Scientist: The target is a ketosteroid isomerase-related protein from Actinomycetes: MLDHVNARPGDIDGATTTDEVRSALERYHDAVNRHDLDAVVAAFTDDGLIDCTPPPDGERYEGAAGVRALFRQLFDSDERTFETEELIVAGDRAVVRWRHHWVDAAGRPGHVRGVDVLRVRHGRIAEKLSYVKG

The starting nanobody, numbered sequentially along its chain, is: QVQLVESGGGLVQPGGSLRLSCAASGSVFGIYRMGWYRQAPGEQRESVASMFLSGRAKYADSVKGRFTISRDNAKNTVALQMNSLKPEDTAVYYCHAVQIIGDSLSDYWGQGTQVTVSS

The two are predicted to dock like this:
């Protein structure tokens, strides 16, 4: 019995497309680079999770209030630019290889790289798990 | 782990000047903001001045034109030049640093140095 999910009329309810995931992440990353706190919060589901990684087990921020609290702090200090190096999409999951880059007062460039593992639901980020290259 | 060590506090008459200094040591990569907070007895801790890695500075309205923050990124130091001091500037002054690695944000605080402006 072949049991595969091809797009059929009536069978696409709830299915997440690659374009939906890509568009959700693009909106989110653009909002981050604009320091647009309301747009960042809106990019997550109402129960969205951010798992940031201070060692050993990170810190979790949940829901609109958690997302807002994290990015309010970041935007107060953060002059970095976020850049996607690679996007890999598999169903409703994504892996983003990223870099943050900046220029200091002496004009010297700096950067740091990392990976996010994400889940997208209905055009919004439900999970963002972050790992910084050490 | 970042350690912050302040110096330069003391007693001064109204209209006088002091210069506070703070040095960061330890794992100093990713310190994007350094600055100064102050707290008078019975008051909330308030931001006085901040300087970003880019050289951009922010000041509390109450100190604009009187205080100047400077930062030496190579030495991981921040200083606060306080001129035209007033009795209301009397407080414990704390060095503050914000480190960001990815989306992980950590705050670090010095032990504080007393500034007393008294006639």
């Amino acid at each position: 019995m072949l049991d595969h999910v091809n797009a059929r009329p009536g069978d696409i309810d709830g299915a997440t497309t690659t374009d939906e995931v890509r568009s959700a992440l693009e909106r989110y990353h653009d909002a981050v680079n604009r320091h647009d706190l309301d747009a960042v919060v809106a990019a997550f589901t109402d129960d969205g999770l951010i798992d940031c990684t201070p060692p050993p087990d990170g810190e979790r921020y949940e829901g609109a209030a958690g997302v807002r609290a994290l990015f309010r702090q970041l935007f107060d200090s953060d002059e970095r630019t976020f850049e996607t190096e690679e996007l890999i999409v598999a169903g409703d999951r994504a892996v983003v290889r990223w870099r943050h880059h900046w220029v200091d007062a002496a004009g010297r460039p700096g950067h740091v790289r990392g990976v996010d593992v994400l889940r997208v639901r209905h055009g919004r980020i439900a999970e963002k798990l972050s790992y910084v290259k050490g | 782990q970042v350690q912050l060590v302040e110096s330069g506090g003391g007693l001064v008459q109204p209209g006088g000047s002091l210069r506070l200094s703070c040095a960061a040591s330890g794992s100093v990569f990713g310190i994007y903001r350094m600055g100064w907070y102050r707290q008078a007895p019975g008051e909330q801790r308030e931001s006085v001045a901040s300087m970003f890695l880019s050289g951009r500075a922010k000041y509390a309205d109450s100190v604009k034109g009187r205080f100047t923050i400077s930062r030496d990124n190579a030495k991981n130091t921040v200083a606060l030049q306080m001129n035209s001091l007033k009795p209301e500037d009397t407080a414990v002054y704390y060095c503050h640093a914000v480190q960001i690695i990815g989306d992980s944000l950590s705050d670090y605080w010095g032990q504080g140095t007393q500034v007393t402006v008294s006639s």

Colleague: All structures and effects here are computed rather than measured, with each effect drawn from comparing how a prediction model rates the interfaces.

Scientist: What does V98L do in the binder's CDR3?

Colleague: It is predicted to be neutral, so the starting design remains the current lead. Valine rests against target S77, whereas the longer leucine only grazes it. Binder I100 also loses contact with target S77 and R80, at no evident cost.

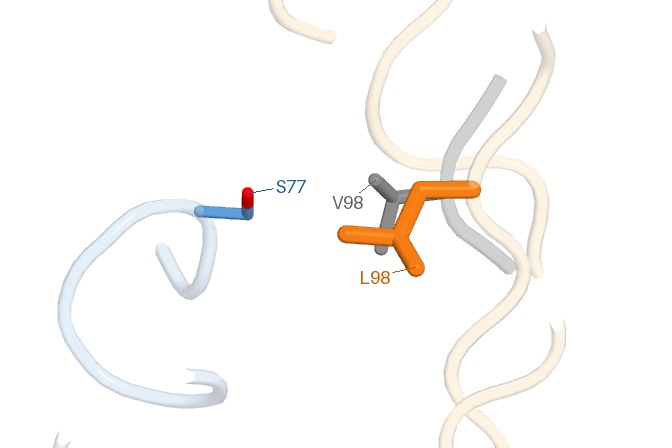
V98L is shown beside target S77, with the old side chain gray, the new one orange and the target residue blue. Dashes in these pictures mark polar contacts in a single prediction; the description keeps to bonds found in a majority of the models.

Scientist: How about F52Y in CDR2 together with I101V in CDR3?

Colleague: The calculation disfavors the pair, and neither is kept. Tyrosine retains the contacts with target S77 and E79 and adds a hydrogen bond to the D76 backbone. Valine still meets target V132, and its backbone gains a hydrogen bond to T53. These gains don't explain the decline, and neither substitution can be blamed alone.

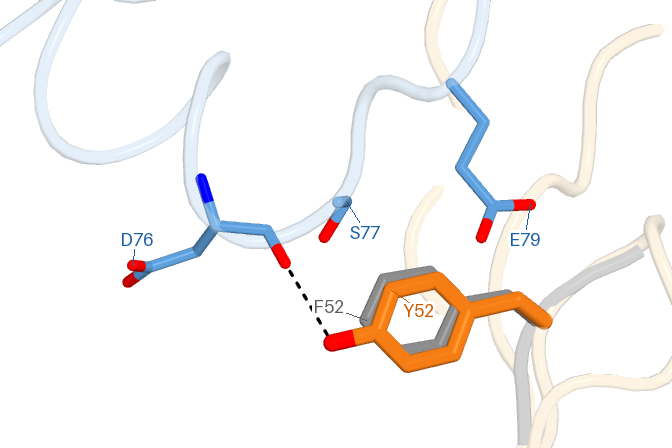
F52Y is shown with target D76, S77 and E79.

Scientist: And L53I, in CDR2?

Colleague: That is predicted to be beneficial, and this candidate becomes the current lead. Both residues lie against target W102 and D104 and share a backbone-to-backbone hydrogen bond with A105. Isoleucine branches closer to the backbone and may steady the loop, but the contacts themselves reveal no reason.

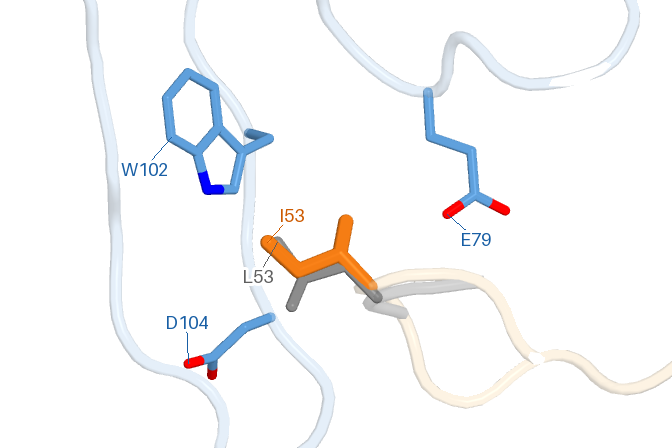
L53I appears with target E79, W102 and D104.

Scientist: What happens with S104K in CDR3?

Colleague: The predicted effect is neutral, so serine stays. It touches target P54 and hydrogen-bonds to the T53 backbone, while lysine keeps only the P54 contact. That suggests the hydrogen bond is dispensable.

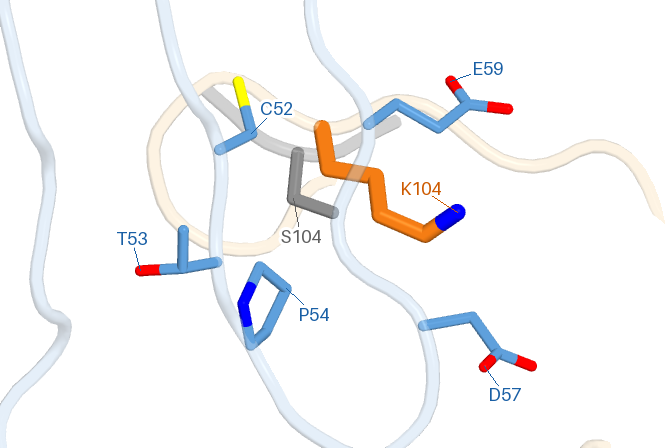
S104K is drawn with target residues including T53 and P54.

Scientist: Back in CDR2, what about S54D?

Colleague: It is strongly disfavored by the calculation and is dropped. Serine hydrogen-bonds to target E79 through both its backbone and its hydroxyl. With aspartate, the binder cannot be placed reliably, so its contacts are unknown. A likely cause is that a hydrogen-bond donor gives way to a negative charge beside a negative glutamate.

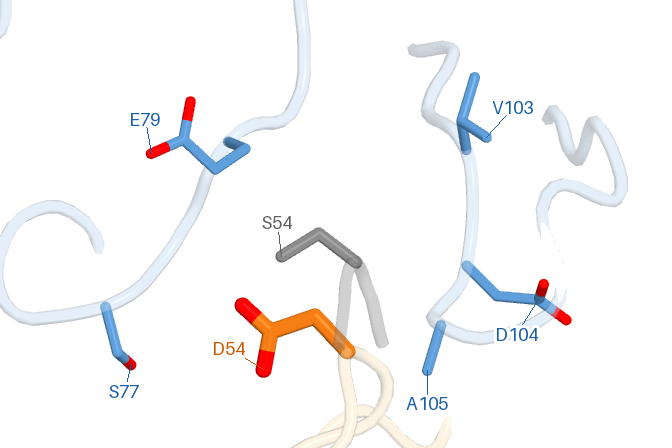
S54D is shown with target residues including E79, D104 and A105.

Scientist: How does F52V fare in the same loop?

Colleague: It is predicted to be deleterious, leaving the current lead unchanged. Phenylalanine spans target S77 and E79, but valine reaches only E79, and binder V98 loses its contact with S77 too. Valine may be too short to cover this patch.

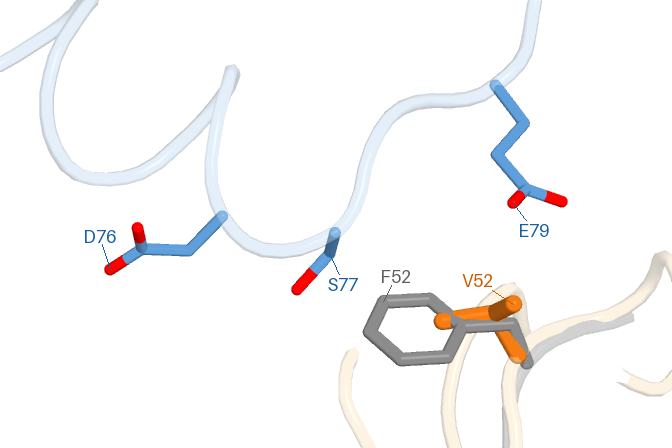
F52V appears beside target D76, S77 and E79.

Scientist: What does Y32F do in CDR1?

Colleague: The calculation favors it, so it joins L53I in the current lead. Either ring sits against target R80 and W102, which suggests that the ring does the work and the hydroxyl is a liability, perhaps because it is costly to shield from water. The gain comes even though binder I53 loses contact with target W102, and binder D103 with target L74.

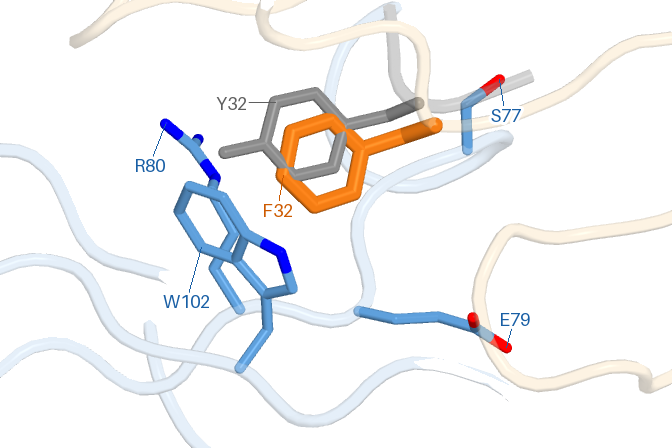
Y32F is drawn among target S77, E79, R80 and W102.

Scientist: And a small polar residue in CDR2, with F52T?

Colleague: That candidate is disfavored, and phenylalanine stays. Threonine touches target E79 and hydrogen-bonds to it but, like valine, misses S77. CDR1 also rearranges: binder F29 leaves target W102, and binder F32 gives up target R80 and W102 to binder I31. Binder I53 regains W102, but the new contacts apparently don't make up for the losses.

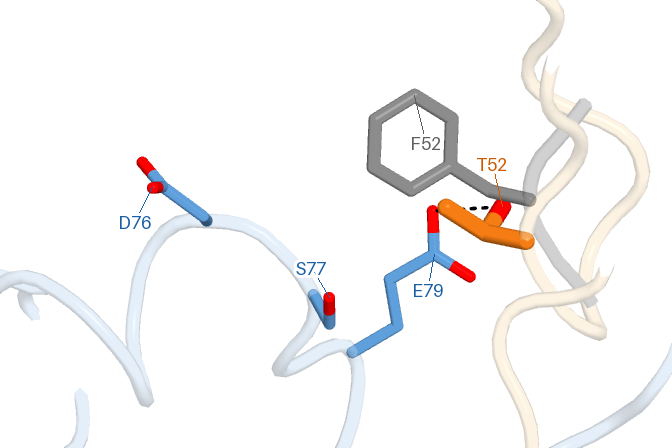
F52T is shown near target D76, S77 and E79.

Scientist: What about F32N in CDR1?

Colleague: It is predicted to be deleterious and isn't kept. Where phenylalanine lies against target R80 and W102, asparagine only brushes the stretch from S77 to R80. Binder I53 and D103 recover their respective contacts with target W102 and L74. Even so, a small amide seems a poor replacement for a broad ring beside arginine and tryptophan.

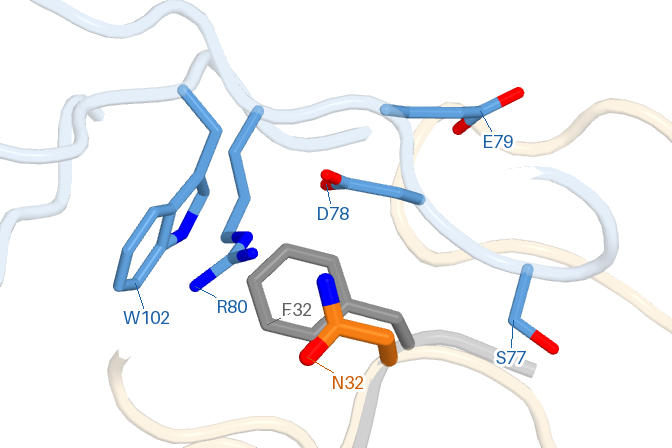
F32N appears with target S77, D78, E79, R80 and W102.

Scientist: Suppose the reversion F32Y is combined with G102F in CDR3?

Colleague: The calculation strongly disfavors that, so both are discarded. In the current lead, binder F32 meets target R80 and W102, and the backbone of binder G102 hydrogen-bonds to R80. This candidate yields no trustworthy bound arrangement. Since earlier designs accommodate tyrosine at 32, crowding by the new ring at 102 is the likelier cause, though the pair doesn't isolate it.

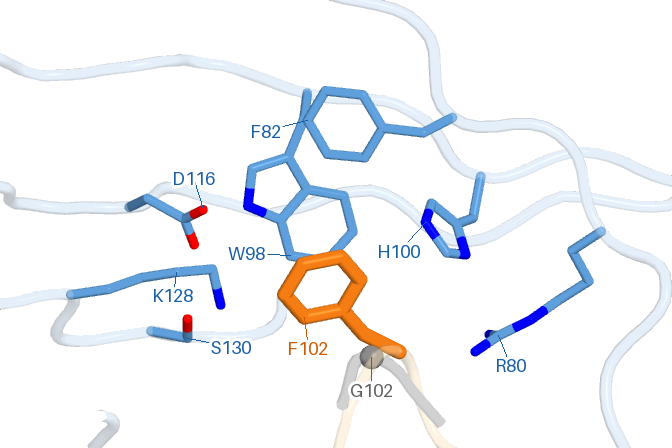
G102F is drawn with target residues including R80, W98, H100 and S130.

Scientist: What comes of F29I in CDR1 with F52L in CDR2?

Colleague: Together they are predicted to be beneficial, and both enter the current lead. Isoleucine preserves the contacts with target W102 and V112, and leucine those with S77 and E79. Elsewhere, binder R33 gains a hydrogen bond to the target D76 backbone, binder framework residue N73 meets target D104, and binder I101 reaches target V112. Smaller hydrophobic side chains may let the surfaces settle closer, but neither substitution can take the credit alone.

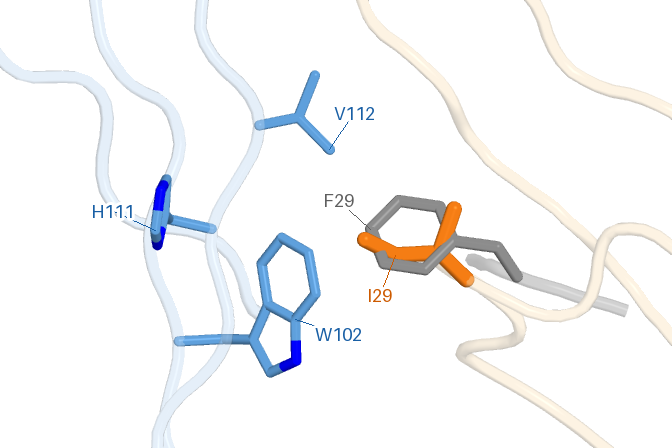
F29I is shown beside target W102, H111 and V112.

Scientist: How does I100D in CDR3 turn out?

Colleague: It is predicted to be highly deleterious, so isoleucine remains. That residue nestles among target L74, S77, D78 and R80. Aspartate keeps L74 and forms a salt bridge with R80, but sits close to the negative D78. Binder I29 and I101 both lose target V112. Repulsion and lost packing probably outweigh the gains, which also include a backbone hydrogen bond from binder I101 to target T53, and binder D103 touching target L74 and pairing with R80.

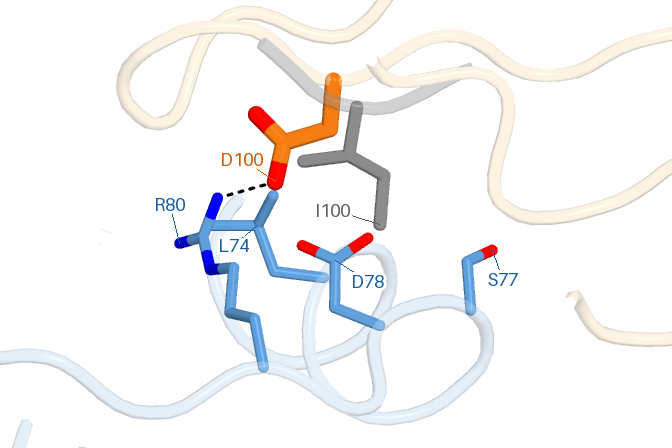
I100D appears among target L74, S77, D78 and R80.

Scientist: What does G102S do in that loop?

Colleague: It comes out neutral in the calculation, and glycine is retained. Serine keeps the backbone hydrogen bond to target R80 and adds a contact with W98. There seems to be room for a small side chain, though no clear reward for it.

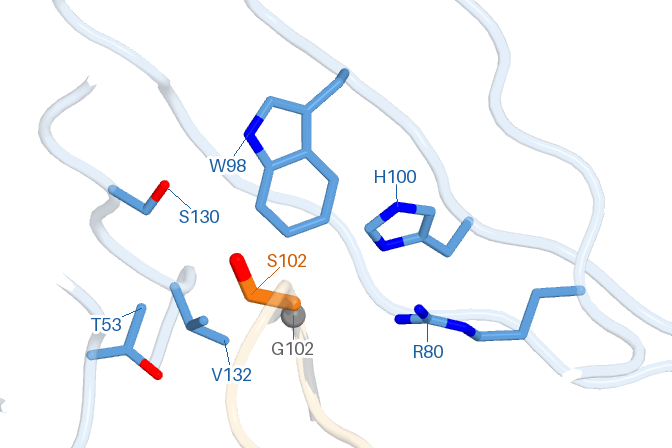
G102S is drawn with target residues including R80, W98 and H100.

Scientist: And G102L?

Colleague: Leucine is disfavored, so the current lead stands. The backbone hydrogen bond to target R80 survives, and the side chain now reaches W98, H100, S130 and V132. The added contacts don't account for a decline. Bulk here may strain the loop or crowd the site, which would also fit the serine and phenylalanine candidates.

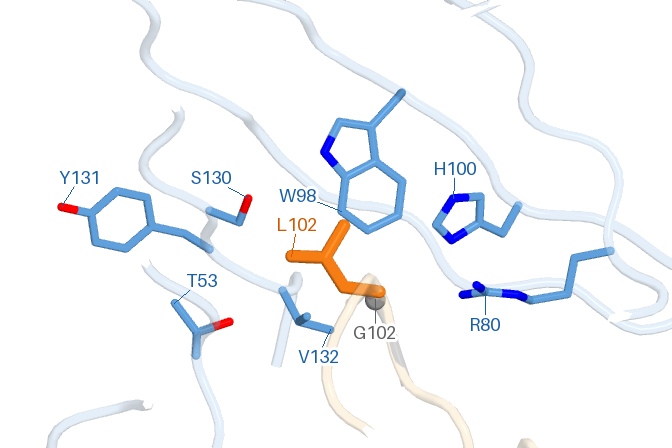
G102L is shown with target residues including R80, W98, H100, S130 and V132.

Scientist: What about L52I in CDR2 with I100F in CDR3?

Colleague: The pair is strongly disfavored by the calculation and is set aside. Binder residue 52 still touches target S77 and E79, and residue 100 still meets L74, S77, D78 and R80. However, binder R33 loses its hydrogen bond to the target D76 backbone, and binder V98 loses target S77. The altered shapes may push their neighbors off the target helix, though their separate effects are unknown.

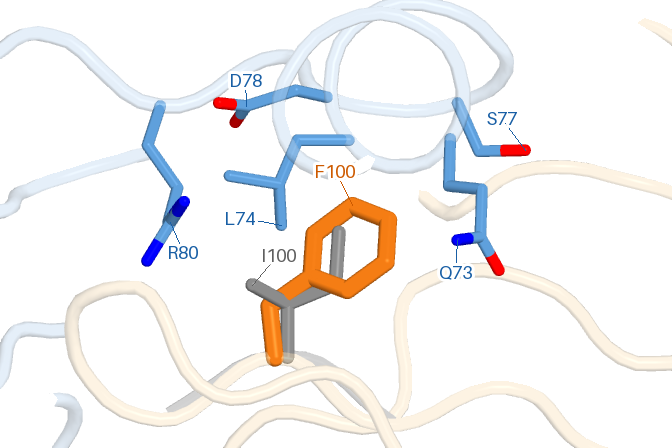
I100F appears with target Q73, L74, S77, D78 and R80.

Scientist: Which design is best overall?

Colleague: The one carrying F29I, Y32F, F52L and L53I. It is strongly favored over the start, and its interface is predicted with confidence. Its sequence is: QVQLVESGGGLVQPGGSLRLSCAASGSVIGIFRMGWYRQAPGEQRESVASMLISGRAKYADSVKGRFTISRDNAKNTVALQMNSLKPEDTAVYYCHAVQIIGDSLSDYWGQGTQVTVSS

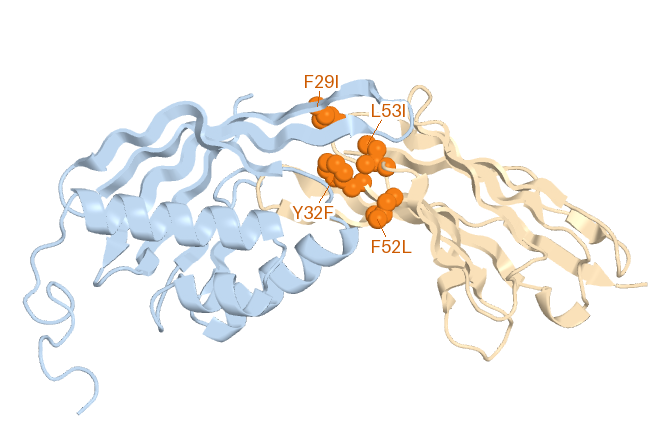
The whole final complex is shown with the target pale blue, the binder pale orange and the side chains that differ from the start as orange spheres.

Scientist: So what does this target want from a binder?

Colleague: The predictions favor well-fitted hydrophobic side chains around a few polar anchors. In CDR1, that means phenylalanine at 32 against target R80 and W102. In CDR2, it means isoleucine at 53, serine at 54 to hydrogen-bond with target E79, and a nonpolar residue at 52 that reaches both S77 and E79. Leucine does best there, in company with isoleucine at 29. In CDR3, they favor isoleucine at 100, by the end of the target helix, and glycine or serine at 102.

The modelled interface also retains hydrogen bonds from binder R33 to target D76 and S77, a salt bridge from binder D103 to target K128, and binder L105 against target Q73 and L74, although no substitution tests those binder positions.

The predictions argue against negative charge near target D78 or E79, short side chains at binder 32 or 52, and bulk at binder 102. They also disfavor F52Y paired with I101V, and L52I paired with I100F. Extra contacts alone are a poor guide here, since the calculation appears to reward a match in size, shape and charge.